Engineer: The target is a peptidoglycan-binding domain-containing protein from an unclassified Streptomyces, possibly just one domain: MGPGDRGAAVTHLQVLLFDQGKTYVSTTGVYDSATVRAVREIQREHGITGDRPGYYGPATRAALEAG

The starting design is a 94-residue minibinder: SNYSEEEVQDILAEVGRELLRRTRRYKKSLVRAVFSKYRAAFQRAGEKIVERAEGKSKEEVRDEILEMYLKIFRAGVREVRREARRAKRAKKSQ

Predicted complex (target, then binder):
């Protein structure tokens, strides 16, 4: 899942990001620049290297859902 | 209107980190419940303060948003706890 994507899965991601302190993320269901930034920050904070920077892949999902 | 999109995101990121730090002592389930019920209120309050930030420093805007977020959070804790007490009493009054 990544830039430009839309839908309920994106909304769910945005809720998880907001709850991790990324309070600049709106829950619009659009994978916008704020969503990209927040995913990148989560990836950096958790040392995730298995997903593209700013893209919500399996490694990033595992970190957010564990945490 | 004087802050770029990036500057607004920086302010809100800092506020978000501090909000998490200030709420660490609460049970995770309670914090999640408050965020879930009041997320829109947090978002609207942040937007309104940024919209009215003309002439204010980044630090003033940051502090104003944090203060409002803490007010919303504390009120949300009271409401979530009140709801839990009501449910418990209704169960016991059978």
């Amino acid at each position: 899942m990544g830039p430009g994507d839309r839908g309920a899965a994106v909304t769910h991601l945005q809720v998880l990001l907001f709850d991790q302190g990324k309070t600049y993320v709106s829950t619009t269901g659009v994978y916008d620049s704020a969503t990209v930034r927040a995913v990148r920050e989560i990836q950096r904070e958790h040392g995730i290297t298995g997903d593209r920077p700013g893209y919500y892949g399996p490694a990033t999902r595992a970190a957010l859902e564990a945490g | 209107s004087n802050y770029s999109e990036e500057e607004v995101q920086d302010i809100l990121a800092e506020v978000g980190r501090e909000l998490l730090r200030r709420t660490r002592r609460y049970k995770k389930s309670l914090v999640r419940a408050v965020f879930s019920k009041y997320r829109a209120a947090f978002q609207r309050a942040g937007e309104k303060i940024v919209e009215r930030a003309e002439g204010k420093s980044k630090e003033e805007v940051r502090d104003e948003i944090l203060e409002m977020y803490l007010k919303i959070f504390r009120a949300g804790v009271r409401e979530v706890r009140r709801e839990a007490r009501r449910a418990k009493r209704a169960k016991k009054s059978q």

Where do they meet?

Analyst: Binder helix 1 lays Q9, L12 and A13 against target loop residue Y24, while its D10 forms a salt bridge with target R37. Helix 2 gathers R39, F42 and Q43 around target F18, and helix 3 rests Y69 on target T23. All structures and outcomes here are computed, with no experiments behind them.

Engineer: What does E6Q/Q9I/R17Q do in helix 1?

Analyst: It comes out behind in the prediction. Binder Q9 packs against target Y24, A34 and R37 and hydrogen-bonds to R37, whereas isoleucine keeps only A34. That loss may matter most, since binder E6 and R17 only graze the target.

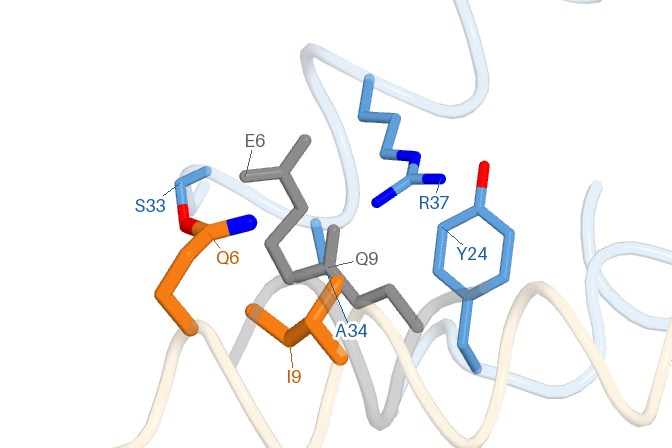
Q9I and E6Q near target Y24, S33, A34 and R37, with old side chains gray, new ones orange and target residues blue. Each close-up shows one of several predicted models, with close polar atoms joined by dashes; some don't hold up in repeat predictions, and the text doesn't count them.

Engineer: And L20M/K28P/F35M/A90K?

Analyst: This is expected to help and becomes the template, the design subsequent mutations build on. Binder M35 reaches target F18 as well as D19, while position 20 keeps target G21 but loses Q20. Flexible methionine may fit better against the F18 ring, though no mutation is isolated. Binder positions 28 and 90 make no lasting contact.

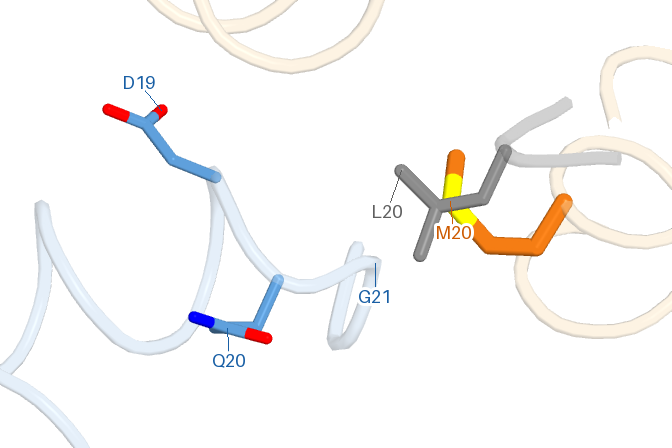
L20M beside target D19, Q20 and G21.

Engineer: How does D10A/R39I/F42H/Q43S fare?

Analyst: It falls far behind in the prediction, with no reliable placement. The mutations remove salt bridges to target R37 and D19 and replace side chains covering target F18, probably sacrificing both charge pairing and nonpolar burial.

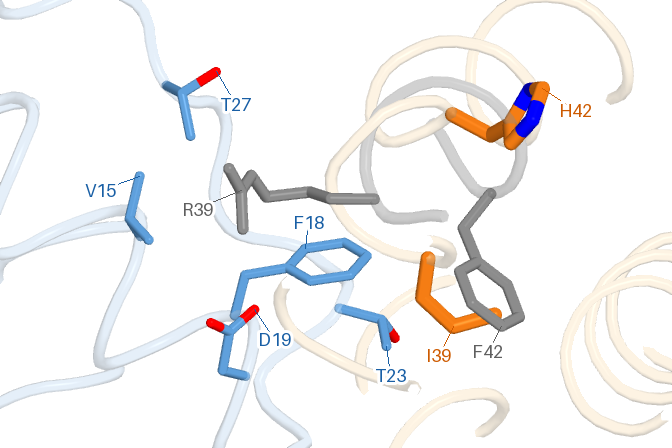
F42H and R39I overlaid on the template's pose, near target V15, F18 and D19.

Engineer: What about L12K/G16A/Y69P?

Analyst: That is expected to hurt. Binder K12 and A16 both touch target Y24, but target T23 loses its backbone hydrogen bond with position 12 and its packing with position 69. Proline may also distort helix 3. A new salt bridge from binder R17 to target E41 apparently cannot compensate.

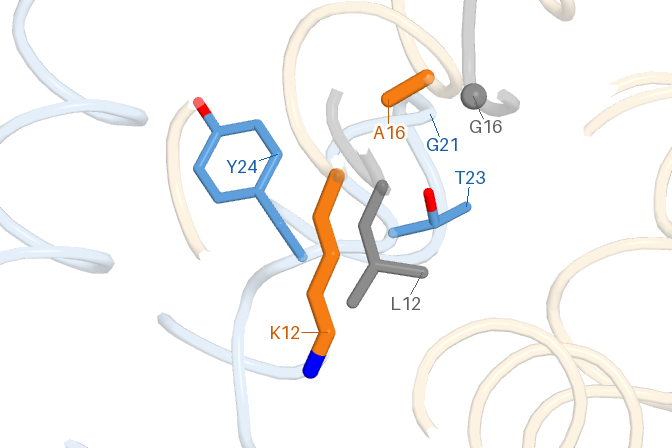
L12K and G16A near target G21, T23 and Y24.

Engineer: Where does E6M/L12E/R39M land?

Analyst: Far behind in the prediction, without a dependable pose. Glutamate puts a charge where leucine meets target Y24, and methionine cannot reproduce arginine's salt bridge to target D19. Either could be costly.

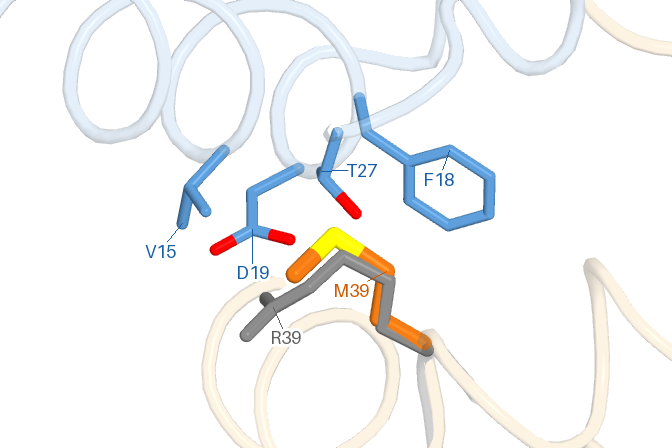
R39M superimposed on the template's pose, beside target V15, F18 and D19.

Engineer: What follows from G16K/M35Q?

Analyst: The pair is expected to hurt badly, and the binder's placement becomes uncertain. Lysine may crowd target G21 and T23, which glycine just brushes, while glutamine brings a polar amide to methionine's spot against target F18.

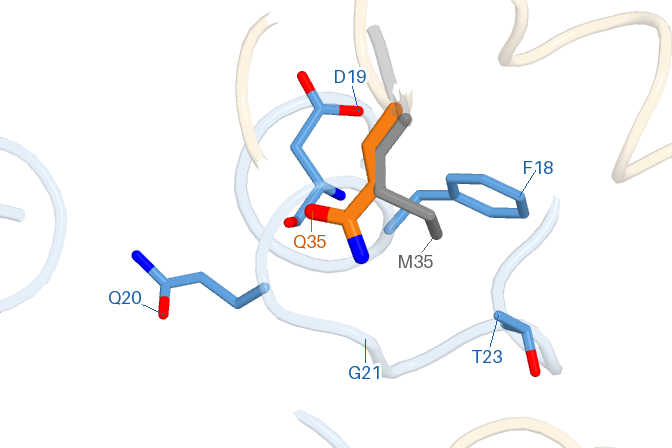
M35Q laid onto the template's pose, near target F18 and D19.

Engineer: And A13L/S36A?

Analyst: It comes out far behind in the prediction. Binder position 13 still packs against target Y24, and 36 still skims target D19, so the contacts do not explain the drop. Leucine might be too bulky there.

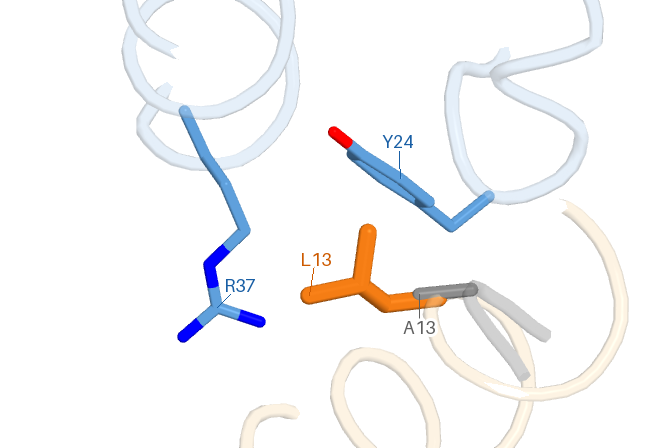
A13L beside target Y24 and R37.

Engineer: What of the binder mutations T23A/A87S, in helices 1 and 3?

Analyst: They come out ahead in the prediction and join the template. Neither position holds a target contact before or after, so the interface offers no explanation. Alanine's preference for helices may steady helix 1.

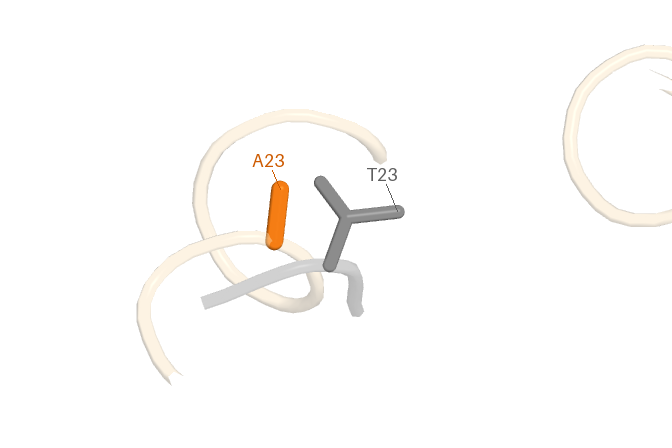
Binder mutation T23A, with no target residue close enough to draw.

Engineer: How about M20N/M35F/R39M/Q43T?

Analyst: This trial is expected to hurt greatly and yields no trustworthy pose. Binder M35, R39 and Q43 all lean on target F18, so replacing them together plausibly disrupts that cluster. The charge that pairs with target D19 also disappears.

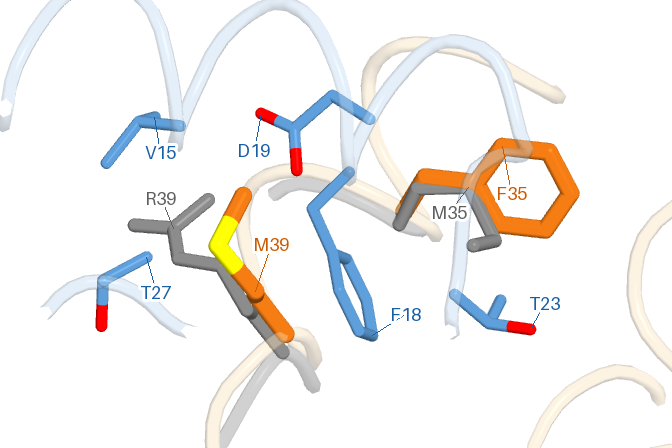
R39M and M35F overlaid on the template's pose, near target V15, F18 and D19.

Engineer: What happens with Q9R/D10E/A13R/F42M?

Analyst: The prediction puts it far behind, with no settled placement. Long arginines replace smaller residues against target Y24, perhaps crowding it and repelling target R37. Binder position 42 also gives up its aromatic ring beside target F18.

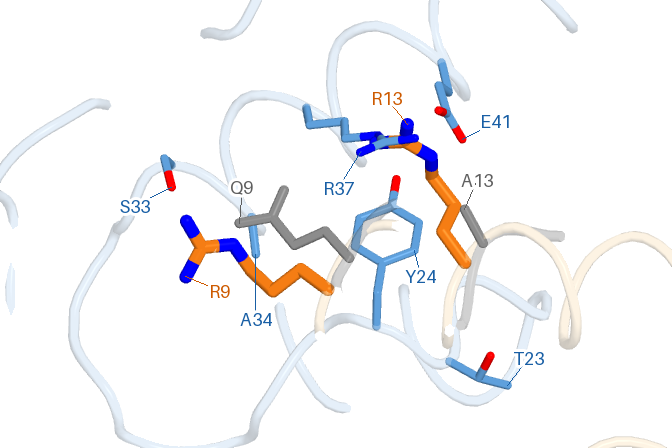
Q9R and A13R laid onto the template's pose, near target Y24, A34 and R37.

Engineer: And M20Q/R39L?

Analyst: It is expected to hurt severely, leaving the pose unresolved. Leucine is hydrophobic but lacks arginine's reach and charge for target D19. Glutamine makes the side chain against target G21 more polar, which could also contribute.

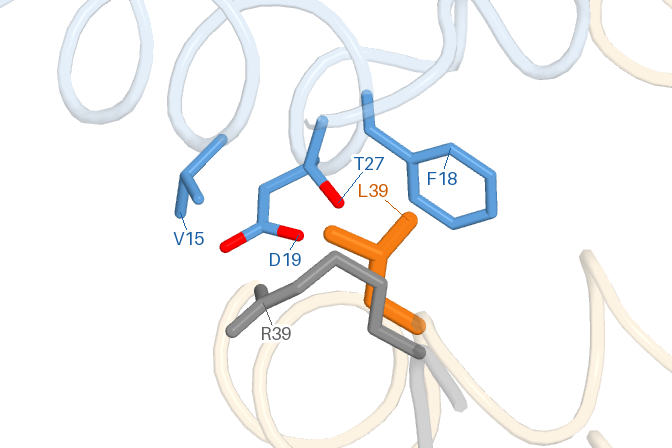
R39L superimposed on the template's pose, beside target V15, F18 and D19.

Engineer: What does Q43E/G46A/Y69H bring?

Analyst: It comes out ahead in the prediction and is carried forward. Binder E43 packs against target F18 as glutamine does, A46 makes no stable contact, and H69 loosens the packing on target T23. Hydrogen bonds from binder Q9 and L12 vanish, but so does the close approach of like charges between binder R17 and target R37. That relief, or alanine stiffening helix 2, might explain the gain.

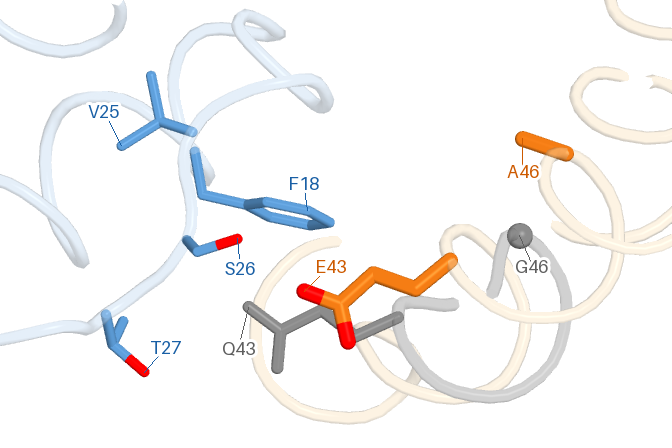
Q43E and G46A near target F18, V25, S26 and T27.

Engineer: How does R32H/F42I do in helix 2?

Analyst: It trails far behind in the prediction and cannot be placed reliably. In the template, binder R32 rests on target G67 and hydrogen-bonds to its backbone. Histidine may not reach that far, and branched isoleucine may cover target F18 less well than a flat ring.

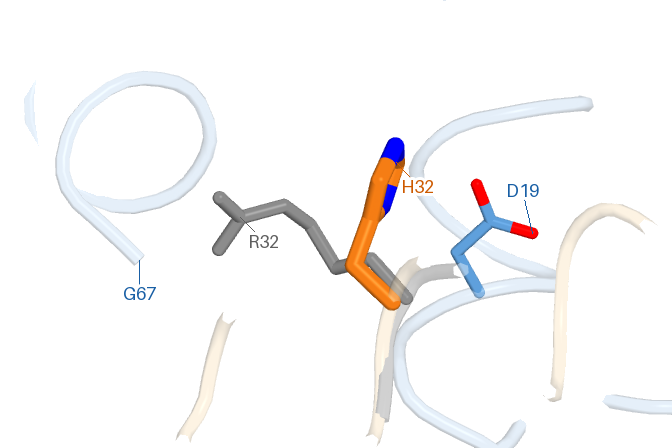
R32H overlaid on the template's pose, near target D19 and G67.

Engineer: What about Q9F/M35L/R39S?

Analyst: These are expected to hurt considerably, and no clear pose emerges. Binder R39 now packs against target F18 without the salt bridge, so its long carbon chain, which serine lacks, may matter in itself. The accompanying mutations could disturb packing at target Y24 and F18 too.

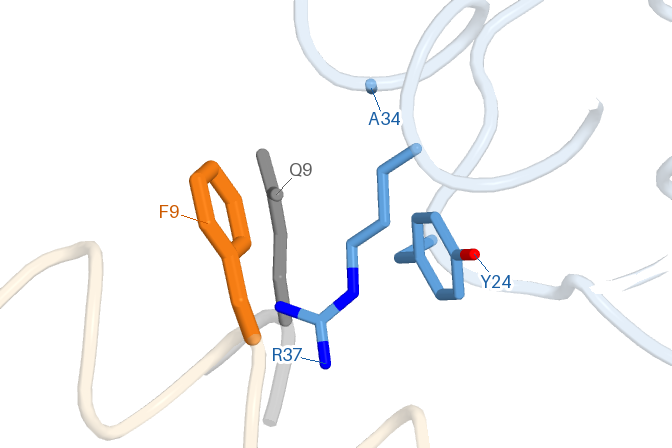
Q9F laid onto the template's pose, beside target Y24, A34 and R37.

Engineer: And E6P/Q9F/M20G/S36I?

Analyst: This lands far behind in the prediction, its placement uncertain. Glycine removes the side chain lying on target Q20 and G21, and phenylalanine may overfill glutamine's space beside target Y24. Proline and glycine could also weaken helix 1.

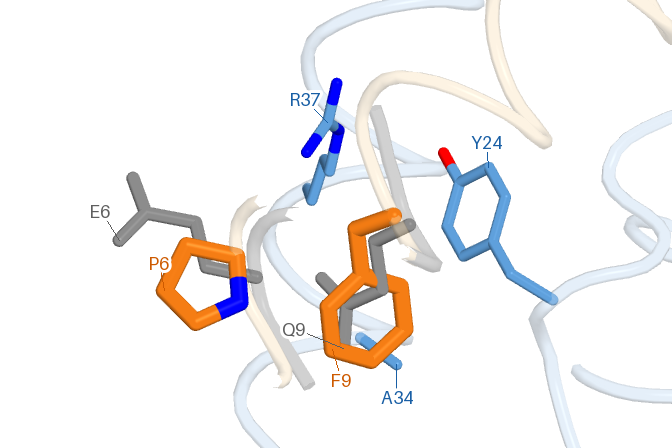
Q9F and E6P superimposed on the template's pose, near target Y24, A34 and R37.

Engineer: Where does Q9Y/D10I/R32K come out?

Analyst: Far behind in the prediction, again without a credible pose. Isoleucine cannot form aspartate's salt bridge with target R37, tyrosine adds bulk nearby, and lysine may miss arginine's hydrogen bond to target G67. Their effects cannot be separated.

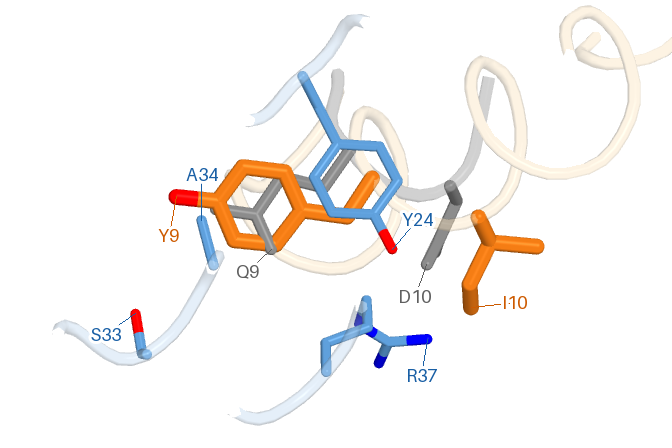
Q9Y and D10I near target Y24, S33, A34 and R37.

Engineer: Which design is best overall?

Analyst: The one carrying L20M/T23A/K28P/F35M/Q43E/G46A/Y69H/A87S/A90K, which comes out far ahead of the start in the prediction: SNYSEEEVQDILAEVGRELMRRARRYKPSLVRAVMSKYRAAFERAAEKIVERAEGKSKEEVRDEILEMHLKIFRAGVREVRREARRSKRKKKSQ

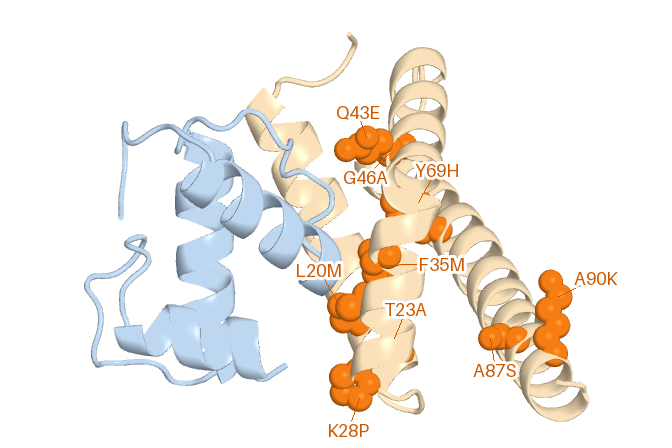
The final complex, with the target pale blue, the binder pale orange and side chains that differ from the start as orange spheres.

Engineer: So what does this target want from a binder?

Analyst: The predictions favor covering two target rings, Y24 and F18. On binder helix 1, that means polar Q9, hydrophobic L12 and small A13 around target Y24, acidic D10 facing target R37, and nonpolar M20 over target Q20 and G21. On helix 2, they favor flexible M35, long R39, aromatic F42 and glutamate or glutamine at 43 around target F18, with R32 reaching the backbone of target G67.

They disfavor variants that replace binder D10, R32, R39 or F42, enlarge positions 9 or 13, put a charge at 12, or make 20 or 35 polar. Because every trial combines mutations, each of these preferences remains an inference.